# Mutating a minibinder against the copper-sensing transcriptional repressor CsoR

Target sequence: MKDKNEVLIGLKKAQSHLGKVINMAESHEYCIDIMQQILAIVGLLKSANQKLLADHLNSCFISALKGSNEARKKEMVEEILHLEKMNSK

Starting binder: DNEAEMRRLLRELRRLALEALHLLMKIVDIQDEIERNGGKMSKDQARDYRYLQNRLDRVFDEIIDVVEEMEEVAQ

Backbone model:
Amino acid sequence: MKDKNEVLIGLKKAQSHLGKVINMAESHEYCIDIMQQILAIVGLLKSANQKLLADHLNSCFISALKGSNEARKKEMVEEILHLEKMNSK
Amino acid sequence: DNEAEMRRLLRELRRLALEALHLLMKIVDIQDEIERNGGKMSKDQARDYRYLQNRLDRVFDEIIDVVEEMEEVAQ
């Protein structure tokens, strides 16, 4: 709940900032400055995604501990491997 | 000339950033569904989550490519 609320706040900030940057581009002012602002927004999106991935991994781990069957454990291992592959990029 | 090319690349960068935001909103929706389901995640939800995350990763890669192209035009 609190972690998801923090992600939503970050996404709302990114959405608002991107709206302002779009208006700057339509006025054709300072293309490099606009690029840098969009990159800052992308950084916020990446940070939000990292929190979502961490929450997903925690959910998989907790679910596997409660279930304790072989199929569930295999699913958790597959999700952990997928997450690790994405992080190694 | 270079200015027109830079504006084109900037519009593409904006489009990609908006797409990344949209994908993240879909990912939040899936995690909301899982939470409402008591934390239980179906195989379909896990597959959809991976799909969206893979699409998002490709969008981030495209953003890097556009930025590199903008830097070349700016030289």

All structures and effects on binding described here were computed, not measured.

## Candidate 1: E35R, Q53L, I63V, A74Q

Binder E35 formed a salt bridge with target K4, and Q53 hydrogen-bonded to target N49 while touching L53 and M86. Binder I63 rested on target V42, and A74 grazed I32. The variant was predicted to bind far worse than the starting design, which remained the running best. No reliable complex emerged. Arginine may have repelled target K4, but no mutation could be singled out.

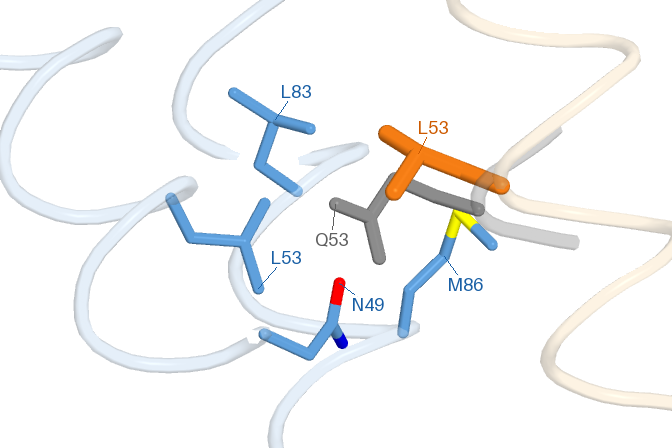
Binder Q53L near target N49, L53, L83 and M86, with the old side chain gray, the new one orange and target residues blue. Here and below, any dashes link polar atoms that lie close in one sampled model; the text follows the consensus of the predictions, so the two can differ.

## Candidate 2: Q31K, R50N

Binder Q31 touched target L52 and made a backbone hydrogen bond to K4, while R50 paired with target E79 and lay against H82. With these mutations, the predicted interaction was disfavoured. Binder K31 formed a salt bridge with target D55, but N50 kept only a hydrogen bond to E79. Losing the arginine's charge and reach may have outweighed the new pairing.

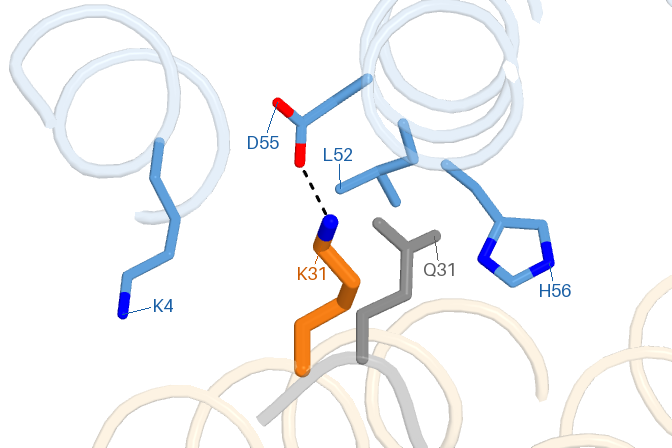
Binder Q31K near target K4, L52, D55 and H56.

## Candidate 3: L56Q

Binder L56, in the second helix, lay against target N49. Probably, L56Q left the binder holding the target far less tightly. The complex could not be modelled with confidence. Although asparagine might seem a natural partner for glutamine, this position apparently needed a nonpolar side chain, perhaps because a buried amide is costly to strip of water.

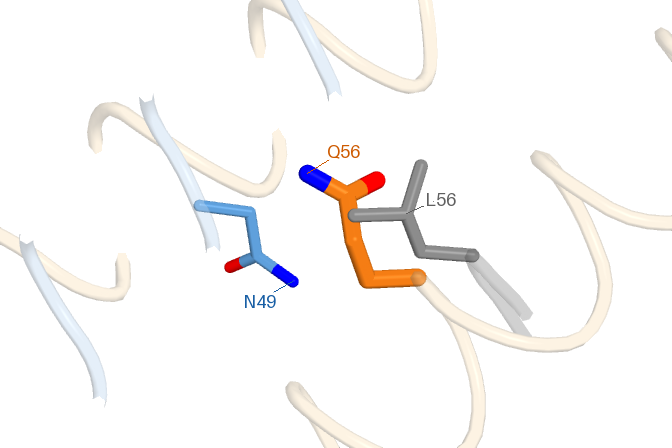
Binder L56Q beside target N49.

## Candidate 4: Y49F, V67A

Binder Y49 touched target H56 and hydrogen-bonded to the backbone of L52, while V67 contacted target L39. The pair was predicted to benefit binding and was carried forward as the running best. Binder F49 lay against target L53 and H56, and A67 still reached L39. Binder Q31 also gained a hydrogen bond to the backbone of target D55. Dropping the hydroxyl may have let the ring settle against leucine, though the two mutations were not separated.

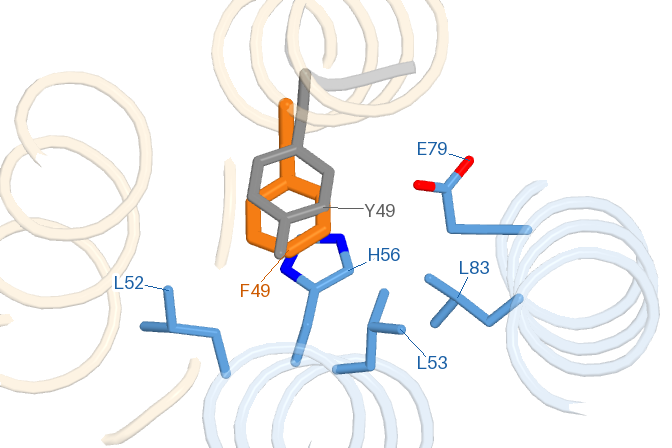
Binder Y49F among target L52, L53, H56, E79 and L83.

## Candidate 5: A17E, F49S

Binder A17 touched target L18, and F49 covered target L53 and H56. This variant was predicted to bind far worse, and it yielded no trustworthy structure. Either mutation could have been responsible: glutamate brought a charge to a hydrophobic surface, and serine removed a large ring.

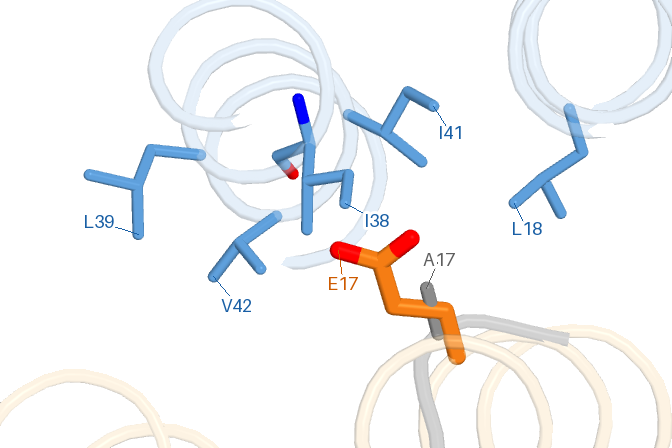
Binder A17E near target L18, I38, L39, I41 and V42.

## Candidate 6: E3V, M25L, I34A, Q53F

Binder E3 had no lasting contact, M25 grazed target L11 and Q15, and I34 grazed H56 and S59. Binder Q53 bonded to target N49 and touched L53 and M86. The modelled interaction was strongly disfavoured. Binder L25 reached target L11, while V3 and A34 made no consistent contact. Binder F53 spread across target L52, L53, H56 and M86, and Q31 lost its hold on L52 and the D55 backbone. The bulky ring may have crowded its neighbours.

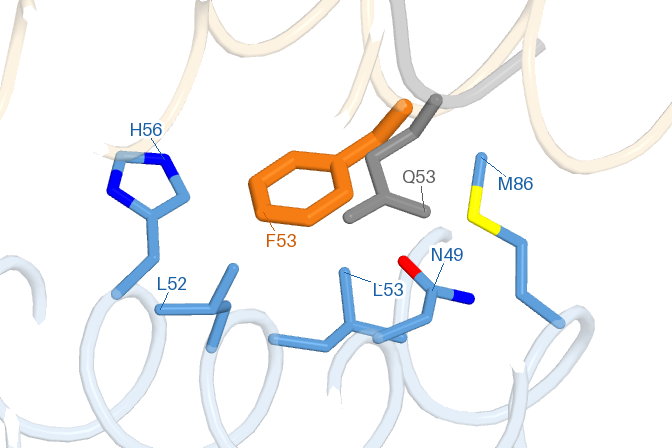
Binder Q53F among target N49, L52, L53, H56 and M86.

## Candidate 7: K40V

Binder K40, in the loop between the helices, only brushed target S63 and K66. Probably, K40V left binding just as tight, and it was not kept. The valine leaned on target K66, a peripheral contact that seemed to add little.

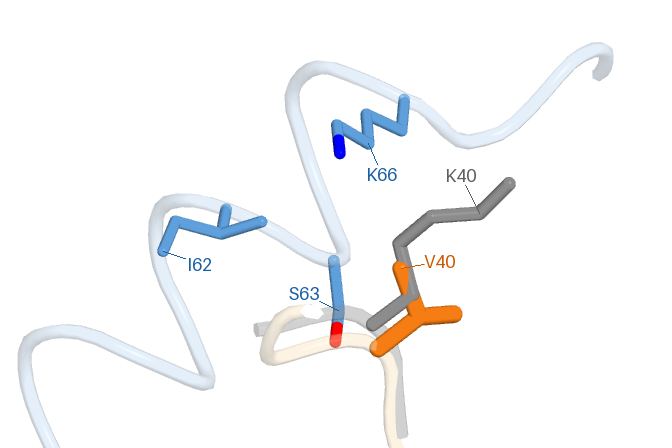
Binder K40V near target I62, S63 and K66.

## Candidate 8: I34V, F49M

Binder I34 lightly touched target H56 and S59, and F49 sat against L53 and H56. Relative to the running best, the pair was predicted to be detrimental. Neither new side chain held a stable contact, and binder Q31 lost its hydrogen bonds to target D55 and H56, gaining one to the L52 backbone. Flexible methionine was plausibly a poor substitute for a flat ring, although shortening I34 may also have mattered.

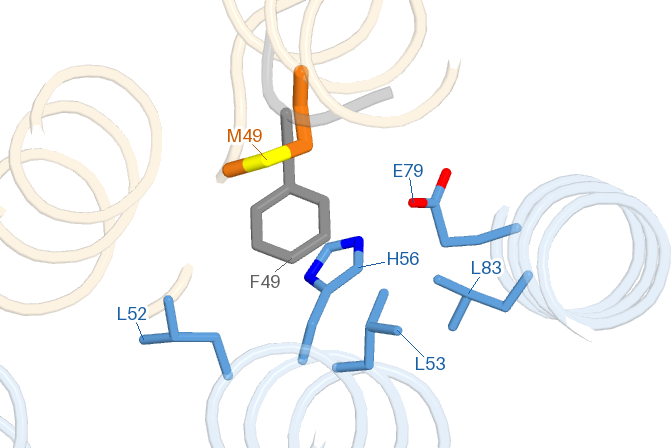
Binder F49M near target L52, L53, H56, E79 and L83.

## Candidate 9: L13S, A17I, A46E, L56M

Binder L13 touched target M35 and I38, A17 touched L18, A46 grazed E79, and L56 met N49. The variant was predicted to bind about as well and was set aside. Binder I17 added target I41, while S13 and M56 made only faint contacts. Binder E46 paired with target R72 but sat near the like charges of E75 and E79. Gains and losses may have cancelled. Positions 17 and 56 accepted nonpolar replacements in this combination.

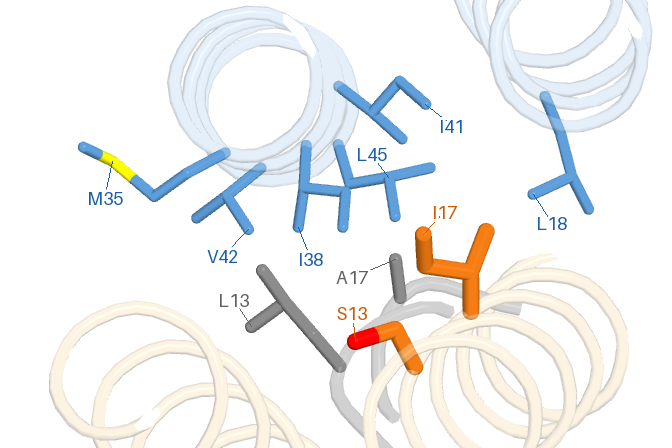
Binder A17I and L13S near target L18, M35, I38, I41, V42 and L45.

## Candidate 10: M25Y

Binder M25, in the first helix, made only glancing contact with target L11 and Q15. With M25Y, the predicted interaction was favoured, and this became the running best. The tyrosine lay against target L11 and hydrogen-bonded to Q15, while binder V28 gained contact with target L8. Tyrosine probably suited this mixed surface by offering both a nonpolar face and a polar tip.

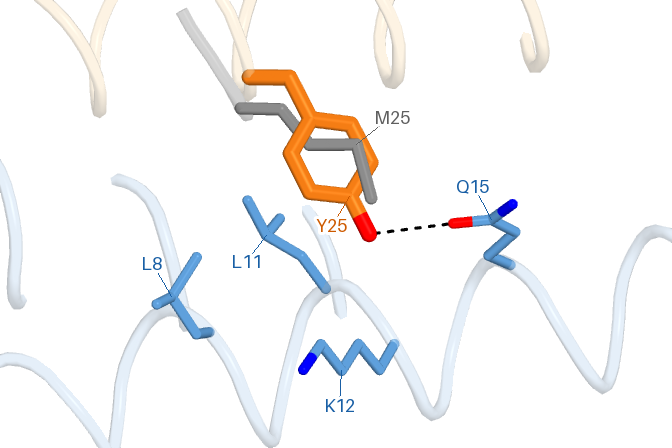
Binder M25Y near target L8, L11, K12 and Q15.

## Candidate 11: K43R

Binder K43 formed a salt bridge with target E75. Probably, K43R left the binder holding on just as tightly, so the running best stood. Arginine made the same bridge, suggesting that either positive side chain served.

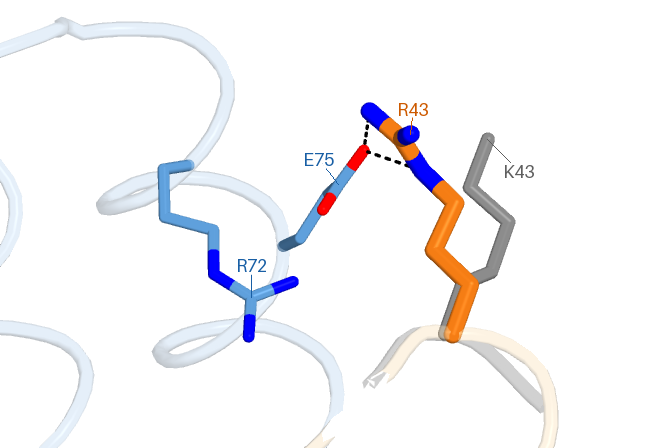
Binder K43R near target R72 and E75.

## Candidate 12: R14I, K26Q, I27A, G39N

Binder R14 touched target I22 and paired with E26, while K26 had no regular partner. Binder I27 contacted target L52, and G39 made a backbone hydrogen bond to S63. The set was predicted to benefit binding and became the running best. Binder I14 nestled against target V21 and I22, and N39 hydrogen-bonded to S59 and touched I62. Binder Q26 stayed unengaged, and A27 only skimmed target L52. Better hydrophobic fit and a loop anchor may together have outweighed the lost salt bridge, but no mutation was tested alone.

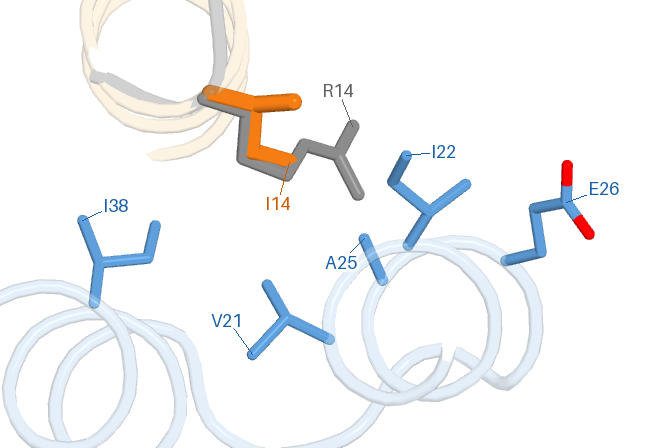
Binder R14I near target V21, I22, A25, E26 and I38.

## Candidate 13: D57Q

Binder D57 had no persistent target contact in the running best. The D57Q variant was predicted to bind about as well and was not kept. Glutamine found no partner either, which probably explained the indifference.

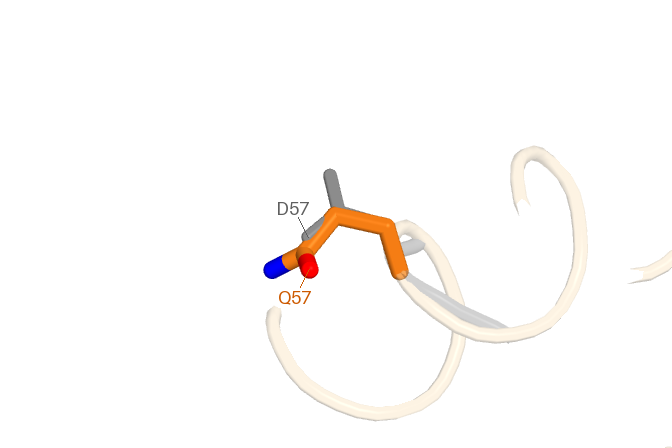
Binder D57Q, with no target residue close enough to be drawn.

## Candidate 14: E71L

Binder E71 lay against target M35. Under E71L, the modelled interaction was essentially unaffected, and the running best stood. Leucine touched the same methionine, perhaps offering little beyond what glutamate's carbon chain had supplied.

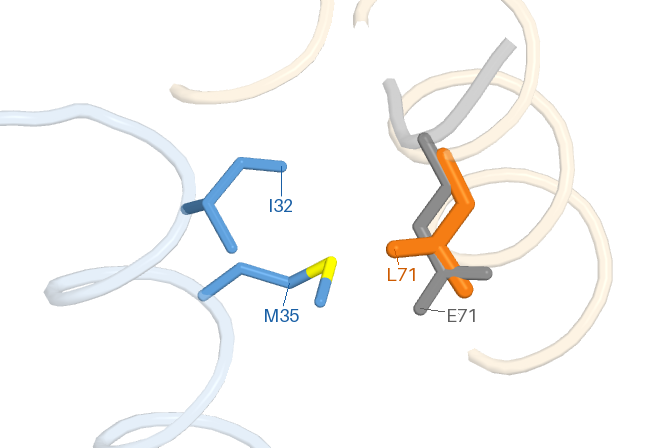
Binder E71L near target I32 and M35.

## Candidate 15: L13Q, E35I, N39S, I64Y

Binder L13 touched target M35 and I38, and E35 sat near the like-charged target D55. Binder N39 engaged target S59 and I62, and I64 grazed L39. Probably, these mutations left binding about as tight, and none was kept. Binder Q13 and S39 preserved the old contacts, and I35 brushed target M1 and S59. Binder Y64 covered target L39 and V42 and hydrogen-bonded to K46. The contacts did not explain why this brought no predicted gain.

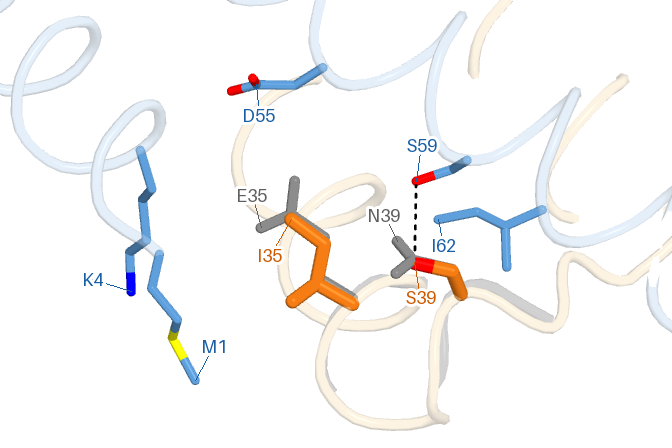
Binder N39S and E35I near target M1, K4, D55, S59 and I62.

## Candidate 16: K43R, I64D

Binder K43 had no dependable contact in this running best, and I64 skimmed target L39. The pair was predicted to be neutral and was dropped. Binder R43 paired with target E75 but approached the positive R72, while D64 paired with target K46. Such bridges, probably exposed to water, may have been worth little.

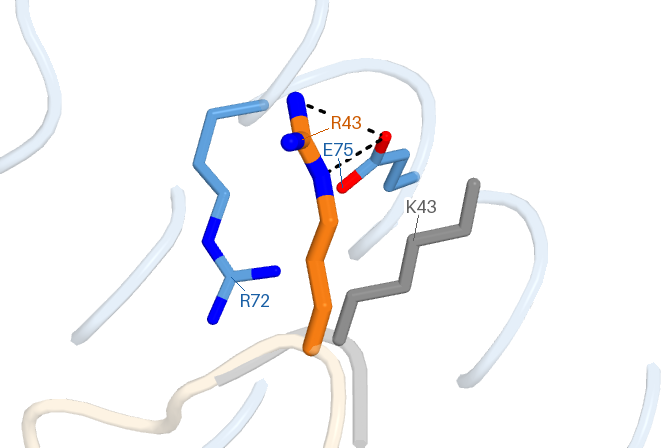
Binder K43R beside target R72 and E75.

## Candidate 17: L24S, A27L, Q31R, A67S

Binder L24 touched target L11, L45 and N49, A27 grazed L52, and A67 met M35 and L39. Binder Q31 touched target L52 and hydrogen-bonded to H56, S59 and the D55 backbone. The variant was predicted to bind about as well and was not adopted. Binder S24 kept only target L11, L27 brushed N49 and L52, and S67 retained both partners. Binder R31 paired with target D55 and bonded to the K4 backbone. Its tolerance here suggested that positive charge at position 31 was not itself the problem in candidate 2.

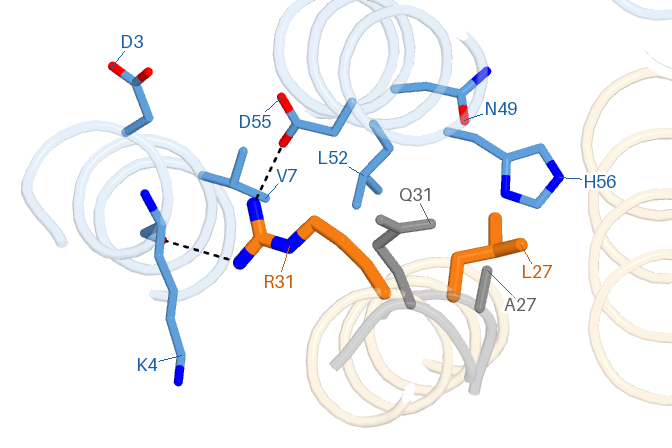
Binder Q31R and A27L near target K4, V7, N49, L52, D55 and H56.

## Candidate 18: F49H, Q53V

Binder F49 contacted target L52, L53, H56 and L83, while Q53 bonded to N49 and touched L53 and M86. The predicted interaction was about unchanged, so the running best stood. Binder H49 kept target H56, and V53 kept L53 and M86. Histidine may have sufficed as another flat ring, and the hydrogen bond to target N49 appeared dispensable.

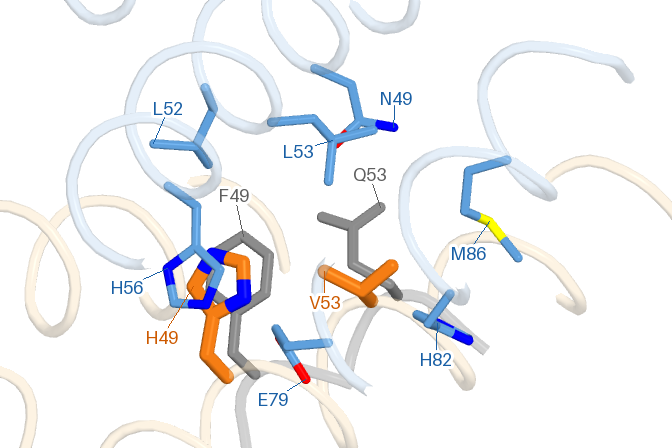
Binder F49H and Q53V among target N49, L52, L53, H56, E79, H82 and M86.

## Candidate 19: L24S, E71L

Binder L24 touched target L11, L45 and N49, and E71 touched M35. Probably, the pair left binding just as tight, and it was not kept. Binder S24 again retained only target L11, and L71 stayed on M35. Since E71L alone had been neutral, L24 apparently mattered less than its contacts implied.

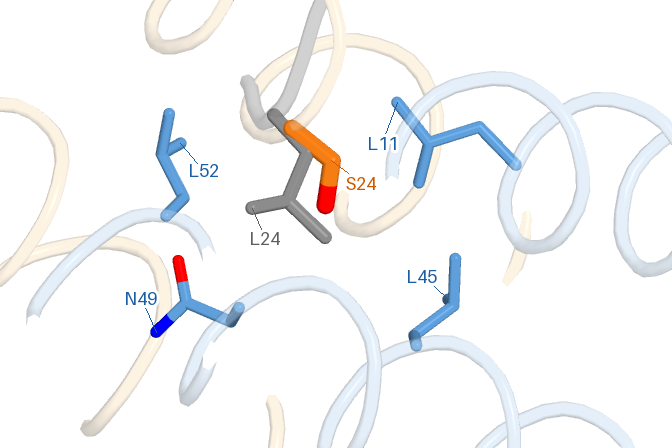
Binder L24S near target L11, L45, N49 and L52.

## The final design

The overall best was candidate 12, carrying R14I, M25Y, K26Q, I27A, G39N, Y49F and V67A. It had a confidently modelled interface and was predicted to bind far better than the starting design.

Final binder: DNEAEMRRLLRELIRLALEALHLLYQAVDIQDEIERNGNKMSKDQARDFRYLQNRLDRVFDEIIDVAEEMEEVAQ

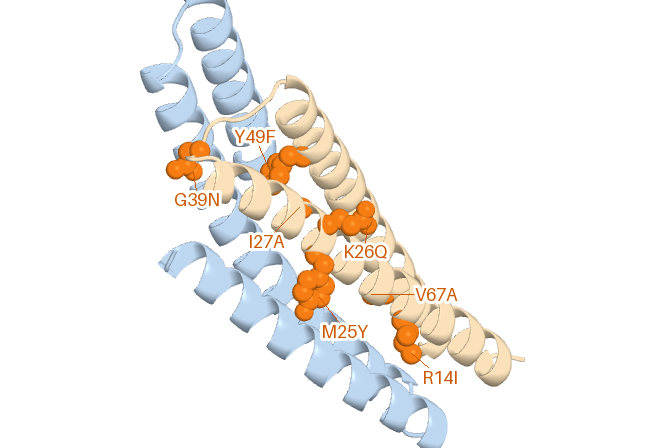
The final complex, with the target pale blue, the binder pale orange and side chains that differ from the start as orange spheres.

## What the target wants from a binder

The predictions favoured a largely nonpolar face across both binder helices. In the first, binder L10, I14, A17 and L21 covered target I34, I22, L18 and L11. In the second, F60, I63 and M70 covered target V42, L45 and M35. The clearest single-mutation preferences were for tyrosine at binder position 25, reaching target L11 and Q15, and for a nonpolar residue at 56, against target N49.

Combined mutations gave weaker support for an aromatic ring at binder position 49 beside target H56, a small polar residue at 39 bonding to target S59, and retention of R50 opposite target E79. Binder positions 13, 24, 40, 43, 57, 64 and 71 were tolerant, and added salt bridges brought no evident predicted gain.

The predictions argued most directly against glutamine at binder position 56. Glutamate at 17, serine or methionine at 49, leucine or phenylalanine at 53, and a shortened side chain at 34 also appeared only in candidates predicted to bind worse, though always alongside other mutations.